# Interface replacements in a minibinder against a gamma carbonic anhydrase family protein

Target, a gamma carbonic anhydrase family protein: MIRSYQGKTPKIHPTAWGSEAAYVVGDVEIGEYSSVWPGTVIRGDTIKITLGNYVDIQDNCVLHADSDALYEDYVSLGHGVTSHAKHIKTNCLIGNGATLNDGVILGELSIVASGAVVLEK

Starting minibinder, 73 residues: GKRRFEADIEADGDRQYIAFEVDADASLEDQLRVVLLAMQRFLRQAVEQGKPSPRFRRAIRDFFADVAEEILQ

A model of the two together, with the target as the first chain:
Amino acid sequence: MIRSYQGKTPKIHPTAWGSEAAYVVGDVEIGEYSSVWPGTVIRGDTIKITLGNYVDIQDNCVLHADSDALYEDYVSLGHGVTSHAKHIKTNCLIGNGATLNDGVILGELSIVASGAVVLEK
Amino acid sequence: GKRRFEADIEADGDRQYIAFEVDADASLEDQLRVVLLAMQRFLRQAVEQGKPSPRFRRAIRDFFADVAEEILQ
């Protein structure tokens, strides 16, 4: 489900796929061949959330943040990830059920273990 | 020594054989880096060979996530 908020409508590349059971609202960009799975909420209502190309946001994730957030190409979030991350660099894999707290920045090619809680710094 | 991972990935009529190796004597970080780079390569290859379904691309990613978890054990 795609919703506008305060004049901002999600911009989703035609090759991307989003489940009808996902909720994508506001200032959100989703790049080529990216996928958003059922139950996921991506909320860009006061800030902008940008997903690059080949990004996979699996089932029941929550993406929000206090400032503009960027998920670079090839980033994967497993089932049930709650992310307030500011910047997830290229080709990170976030395990199922992980929590990324506000302001988190992950370097390229990082793996976050399933169930982990990642704090800023 | 080398450790080989392979799978036939199939979903929604798309099919791809995946095979790659890691150096089992390398650091954990280096082994996982190879896994993630291989995942990127095979995802790109799948798109270059056709327009794979989202389920097919996810199956590729799930395979690599499983490999990463196996290495972490």

The site lies on target loops and is covered by two binder helices. On helix 1, binder L32, L36 and L37 meet a hydrophobic patch formed by target L93, L109 and I111, while binder Q40, L43, R44 and V47 run along target Y74, Y54 and Y33. Helix 2 places binder P54 against target W17 and W37, and binder R58, R61 and D62 over a polar area containing target D56, Q58 and D59.

All structures and outcomes are computed, and none has been checked by experiment. Each mutant is built on and compared with the best design so far, called the incumbent. Residues belong to the binder unless marked as the target's.

## The tyrosines and their surroundings

Q40E+A65L is predicted to bind far worse than the starting design. E40 keeps the glutamine's contact with target Y74 and its hydrogen bond to target N91, and L65 rests on target L93, which alanine only grazed. These contacts do not explain the loss, although partly burying a new charge may be costly.

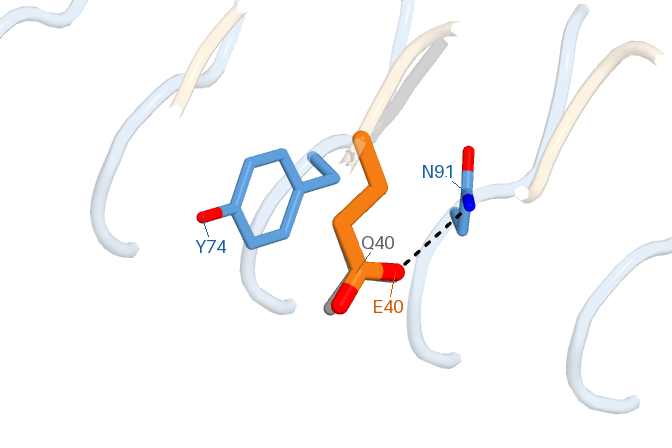
Q40E beside target Y74 and N91, with the old side chain gray, the new one orange and target residues blue. Each close-up shows one of several predicted models, with close polar atoms joined by dashes; the text counts only contacts that most of the models share.

R44E+R57L+R61T is predicted to bind better and becomes the incumbent. E44 still hydrogen-bonds to target Y74 and now also lies against it. L57 stays on target Y33 without the arginine's hydrogen bonds, and T61 stays on target D56 but leaves target S76. Shorter side chains may cost less to immobilize than three flexible arginines, but no single replacement can be credited.

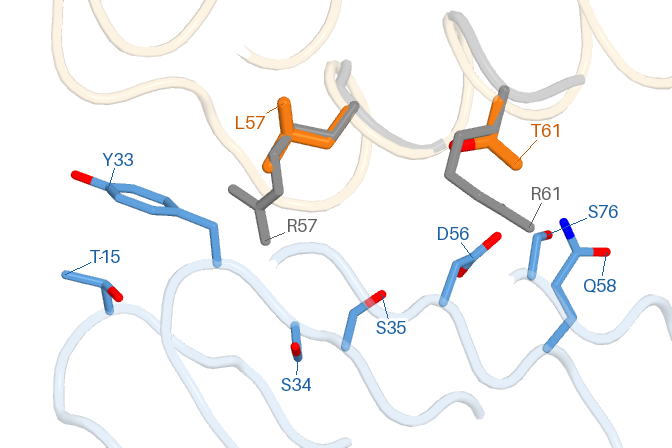
R61T and R57L near target Y33, S35, D56 and S76.

## The hydrophobic patch, acidic area and flanking residues

For L36T+T61R, predicted binding is far worse. L36 spans target L93, L109 and I111, whereas the smaller, polar threonine reaches only the last. The restored R61 contacts target D56 and bonds to the backbone of target Y54. Poorer coverage of the patch is a plausible cause, though the arginine may contribute.

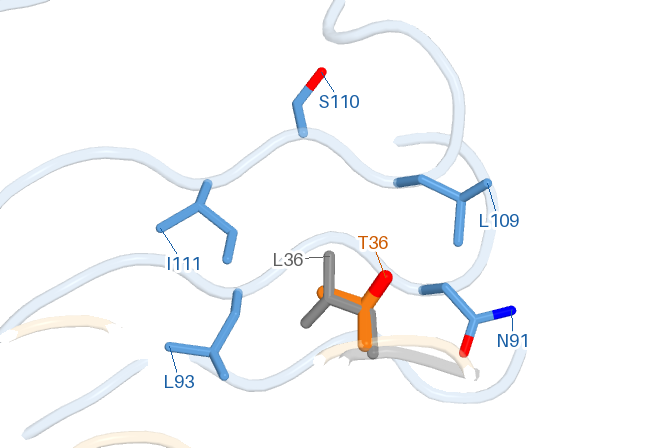
L36T facing target L93, L109 and I111.

L43E+R58F is also predicted to bind far worse. The mutant cannot be placed reliably on the target, so its contacts are unknown. In the incumbent, L43 touches target Y54, while R58 lies on target W37, hydrogen-bonds to target Q58 and H79, and forms a salt bridge with target D59. A phenylalanine side chain can supply none of those polar bonds.

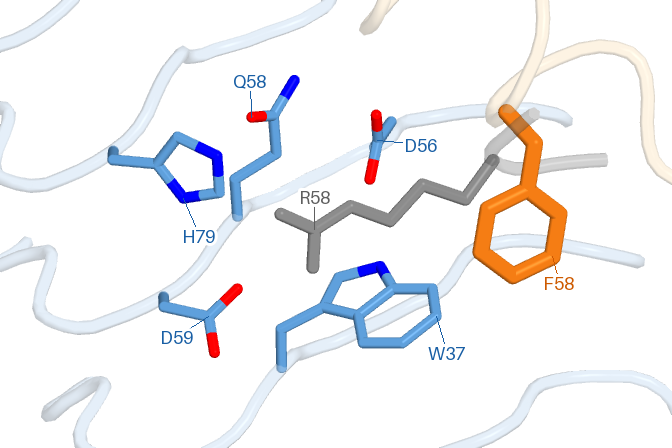
R58F with target W37, Q58, D59 and H79.

The L36Y+D62A mutant is expected to bind much worse. Y36 still covers the patch, but neighboring L37 loses target L109, suggesting that the ring disturbs the fit. Alanine removes the hydrogen bond from D62 to target Q58, and R58 loses its bond to that residue too. Either site could be responsible.

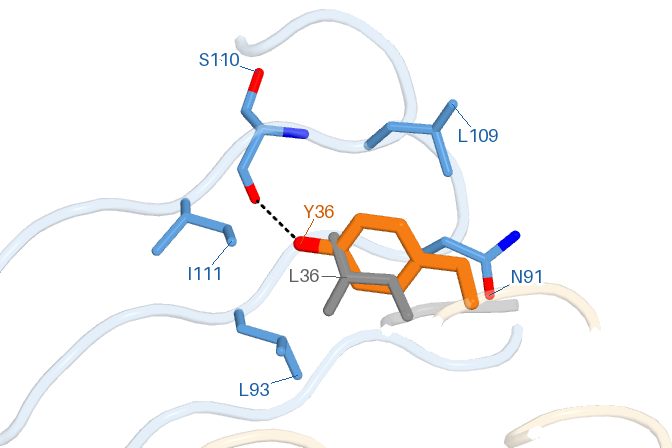
L36Y among target N91, L93, L109 and I111.

With V47I+E69Q, the design is predicted to bind worse. I47 meets target Y33 and Y54 as valine does, although L43 shifts from target Y54 to target Y74. Q69 only brushes target S114, to which E69 hydrogen-bonds, and losing that bond may account for part of the decline.

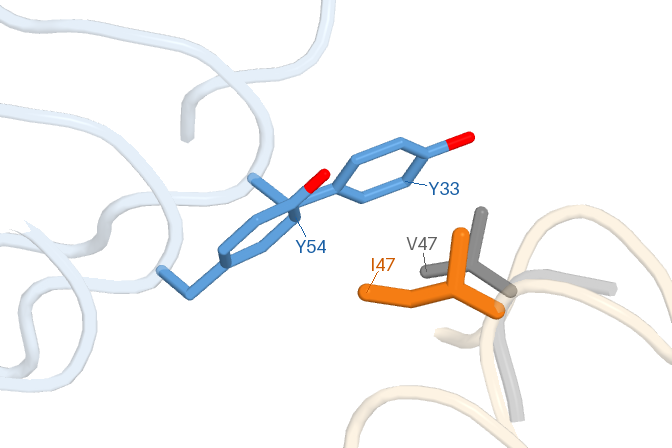
V47I next to target Y33 and Y54.

E44F+R58E is predicted to bind far worse, and no dependable bound arrangement emerges. Phenylalanine cannot reproduce the glutamate's hydrogen bond to target Y74. At position 58, a negative charge replaces the salt-bridge partner of target D59, which would probably cause repulsion in the incumbent's orientation.

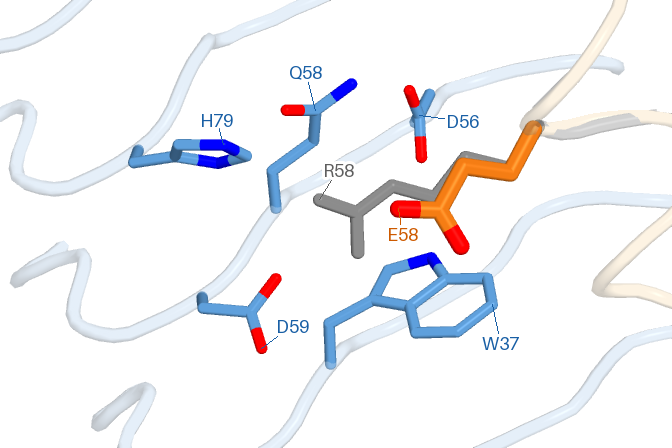
R58E, laid onto the incumbent's pose, with target W37, D56, Q58 and D59.

## Around target L93 and along both helices

L32T+A65H is predicted to bind better, and both replacements join the incumbent. T32 preserves the leucine's contact with target I111. H65 lies against target L93, which alanine hardly reached, and adds a hydrogen bond to target S76. M39 also gains target L93, and L36 extends to target N91 and S110. Histidine seems suited to this border between polar and nonpolar surface, although its effect is not separated from that of T32.

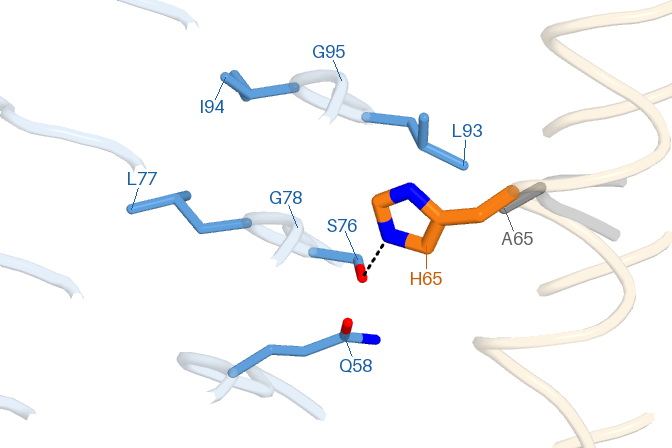
A65H near target S76 and L93.

Predicted binding is far worse for M39F+L43Y+L72W. Position 39 trades target L93 for target Y74. Y43 keeps target Y54, adds target Y74 and bonds to the backbone of target Y33, while W72 holds target I111 but loses target A113. Despite the new contacts, three larger aromatic side chains may fit this surface poorly.

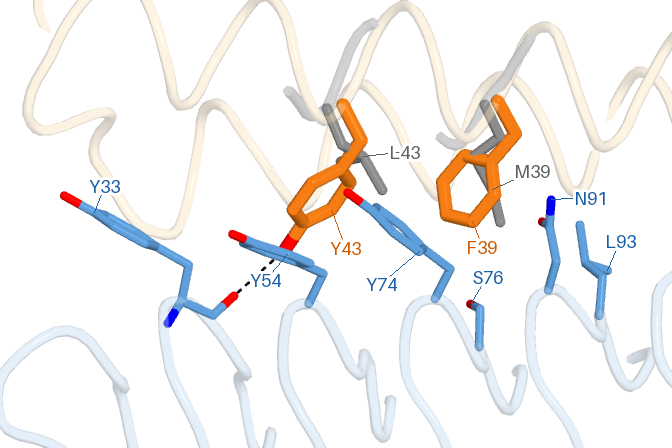
M39F and L43Y with target Y33, Y54, Y74 and L93.

P54I+D62T+H65I is likewise predicted to bind far worse. I54 keeps the proline's tryptophan contacts and adds target Y33 and S35, and T62 retains a hydrogen bond to target Q58. I65 remains on target L93 but cannot bond to target S76. That loss may matter, as may the addition of three beta-branched residues to one helix.

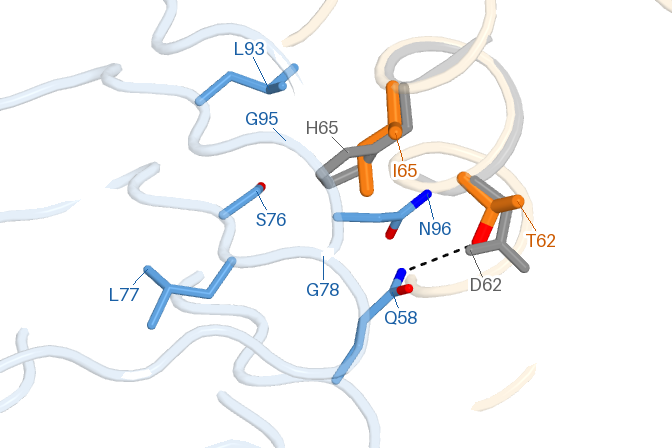
H65I and D62T beside target Q58, S76 and L93.

The E44M+R55H+A68K mutant is predicted to bind worse. M44 touches target Y74 without the glutamate's hydrogen bond. H55 settles on target W37, which R55 only skimmed, while P54 loses that contact. K68 keeps the alanine's contacts with target L93 and I111, but brings a charge that this nonpolar surface probably accommodates poorly.

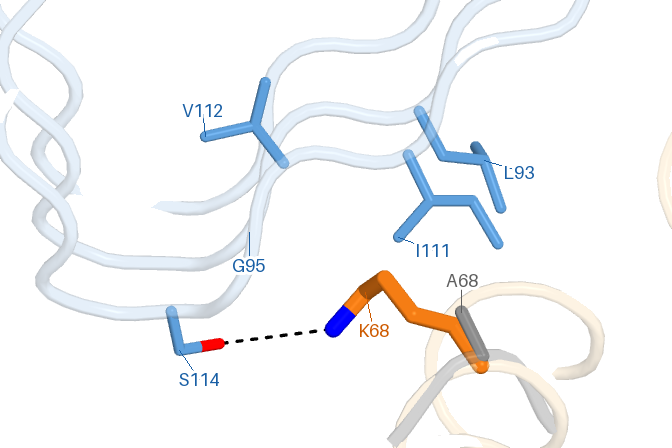
A68K over target L93 and I111.

L43M+V47F+L57I also gives worse predicted binding. Position 43 moves from target Y54 to target Y74, F47 keeps the valine's tyrosine partners, and I57 loses hold of target Y33. The hydrogen bond from E44 to target Y74 and the contact of L72 with target I111 disappear too, suggesting a disturbance beyond the replaced residues.

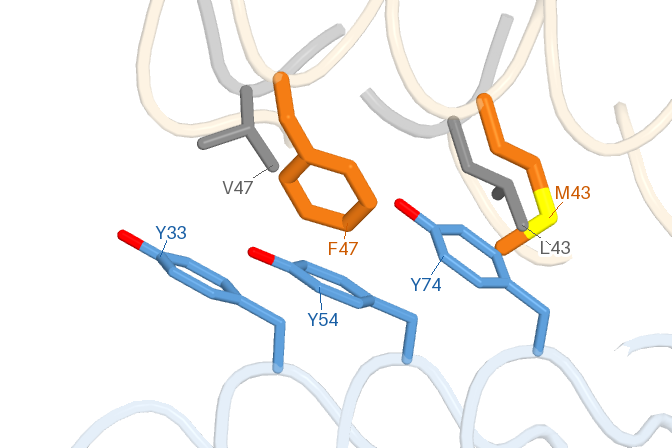
V47F and L43M alongside target Y33, Y54 and Y74.

Q40M+R58E+L72S is predicted to bind far worse. M40 stays on target Y74 but lacks the hydrogen bond to target N91, and S72 gives up most of the leucine's contact with target I111 and A113. E58 still meets target W37 and Q58, but the salt bridge is gone and its carboxylate sits close to target D56 and D59. Repulsion is a likely contributor.

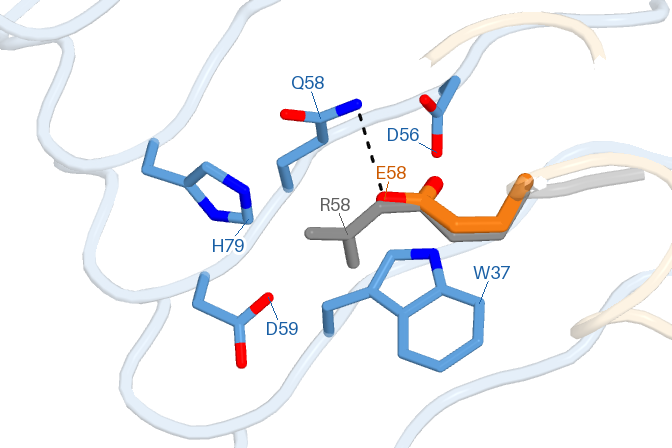
R58E near target W37, D56, Q58 and D59.

## The patch beside target N91

For L36A+E44F, the prediction is worse binding. A36 retains target L109 and makes a backbone hydrogen bond to target N91, but no longer reaches target L93, S110 or I111. F44 makes only glancing contact with target Y54 and Y74 and loses the glutamate's hydrogen bond. Both replacements plausibly loosen helix 1 on the target.

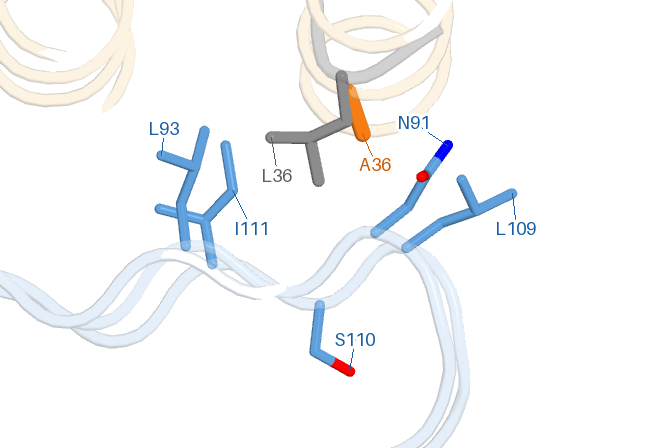
L36A opposite target N91, L93, L109 and I111.

L36A+F64Y is predicted to bind worse as well. Y64 presses on target L93, which phenylalanine scarcely met, and bonds to the backbone of target N91. However, A36 is left with only faint contacts, and M39 loses target L93. The gains at position 64 apparently do not make up for the missing leucine.

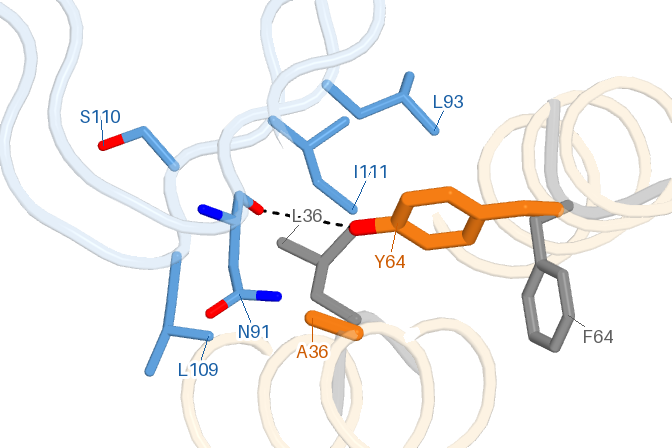
L36A and F64Y with target N91, L93 and L109.

The L36I+P52E mutant is expected to bind worse. I36 keeps target N91, L109 and I111 but misses target L93 and S110, and A68 also loses target L93. In the binder's loop, E52 rests more fully on target Y33 than proline does. The altered branching at position 36 or a more flexible loop could explain the result.

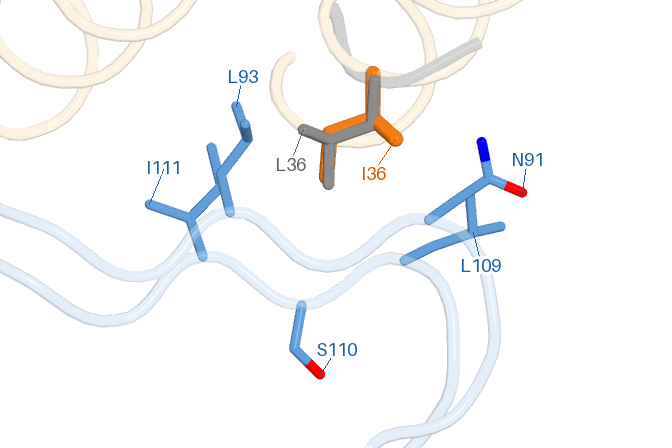
L36I among target N91, L93, L109, S110 and I111.

## The whole interface

The best design carries L32T+R44E+R57L+R61T+A65H. It is predicted to bind far better than the start, and its interface is modelled with confidence.

Final sequence: GKRRFEADIEADGDRQYIAFEVDADASLEDQTRVVLLAMQRFLEQAVEQGKPSPRFLRAITDFFHDVAEEILQ

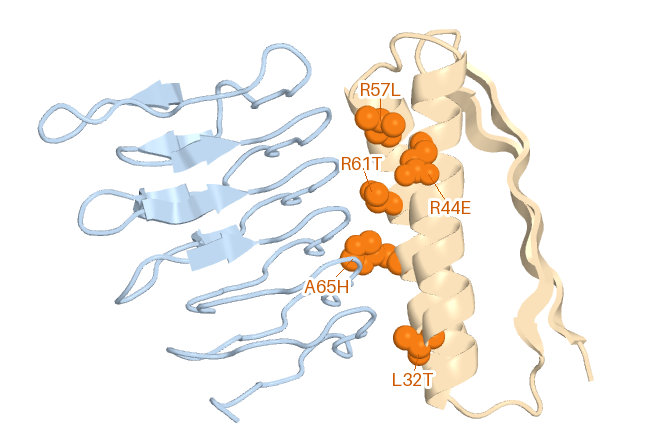
The final complex, with the target pale blue, the binder pale orange and side chains that differ from the start as orange spheres.

Because every mutant combines replacements, preferences at single positions are inferences. On the hydrophobic patch, the predictions favor leucine at 36, supported by M39, A68 and L72. Mutants with alanine, threonine, isoleucine or tyrosine at 36 all fare worse, whereas threonine is accepted at 32. Along the target's tyrosines, they favor the moderately sized aliphatic L43, V47 and L57, with Q40 and E44 supplying hydrogen bonds.

On helix 2, the predictions favor P54 against the target's tryptophans, arginine at 58 to pair with target D59, and a compact threonine at 61 beside target D56. They also favor hydrogen-bonding side chains at 62, 65 and 69, directed at target Q58, S76 and S114 respectively, with histidine at 65 also covering target L93. The changes they disfavor include a negative charge at 58, reduced coverage of the patch, and added aromatic bulk along helix 1.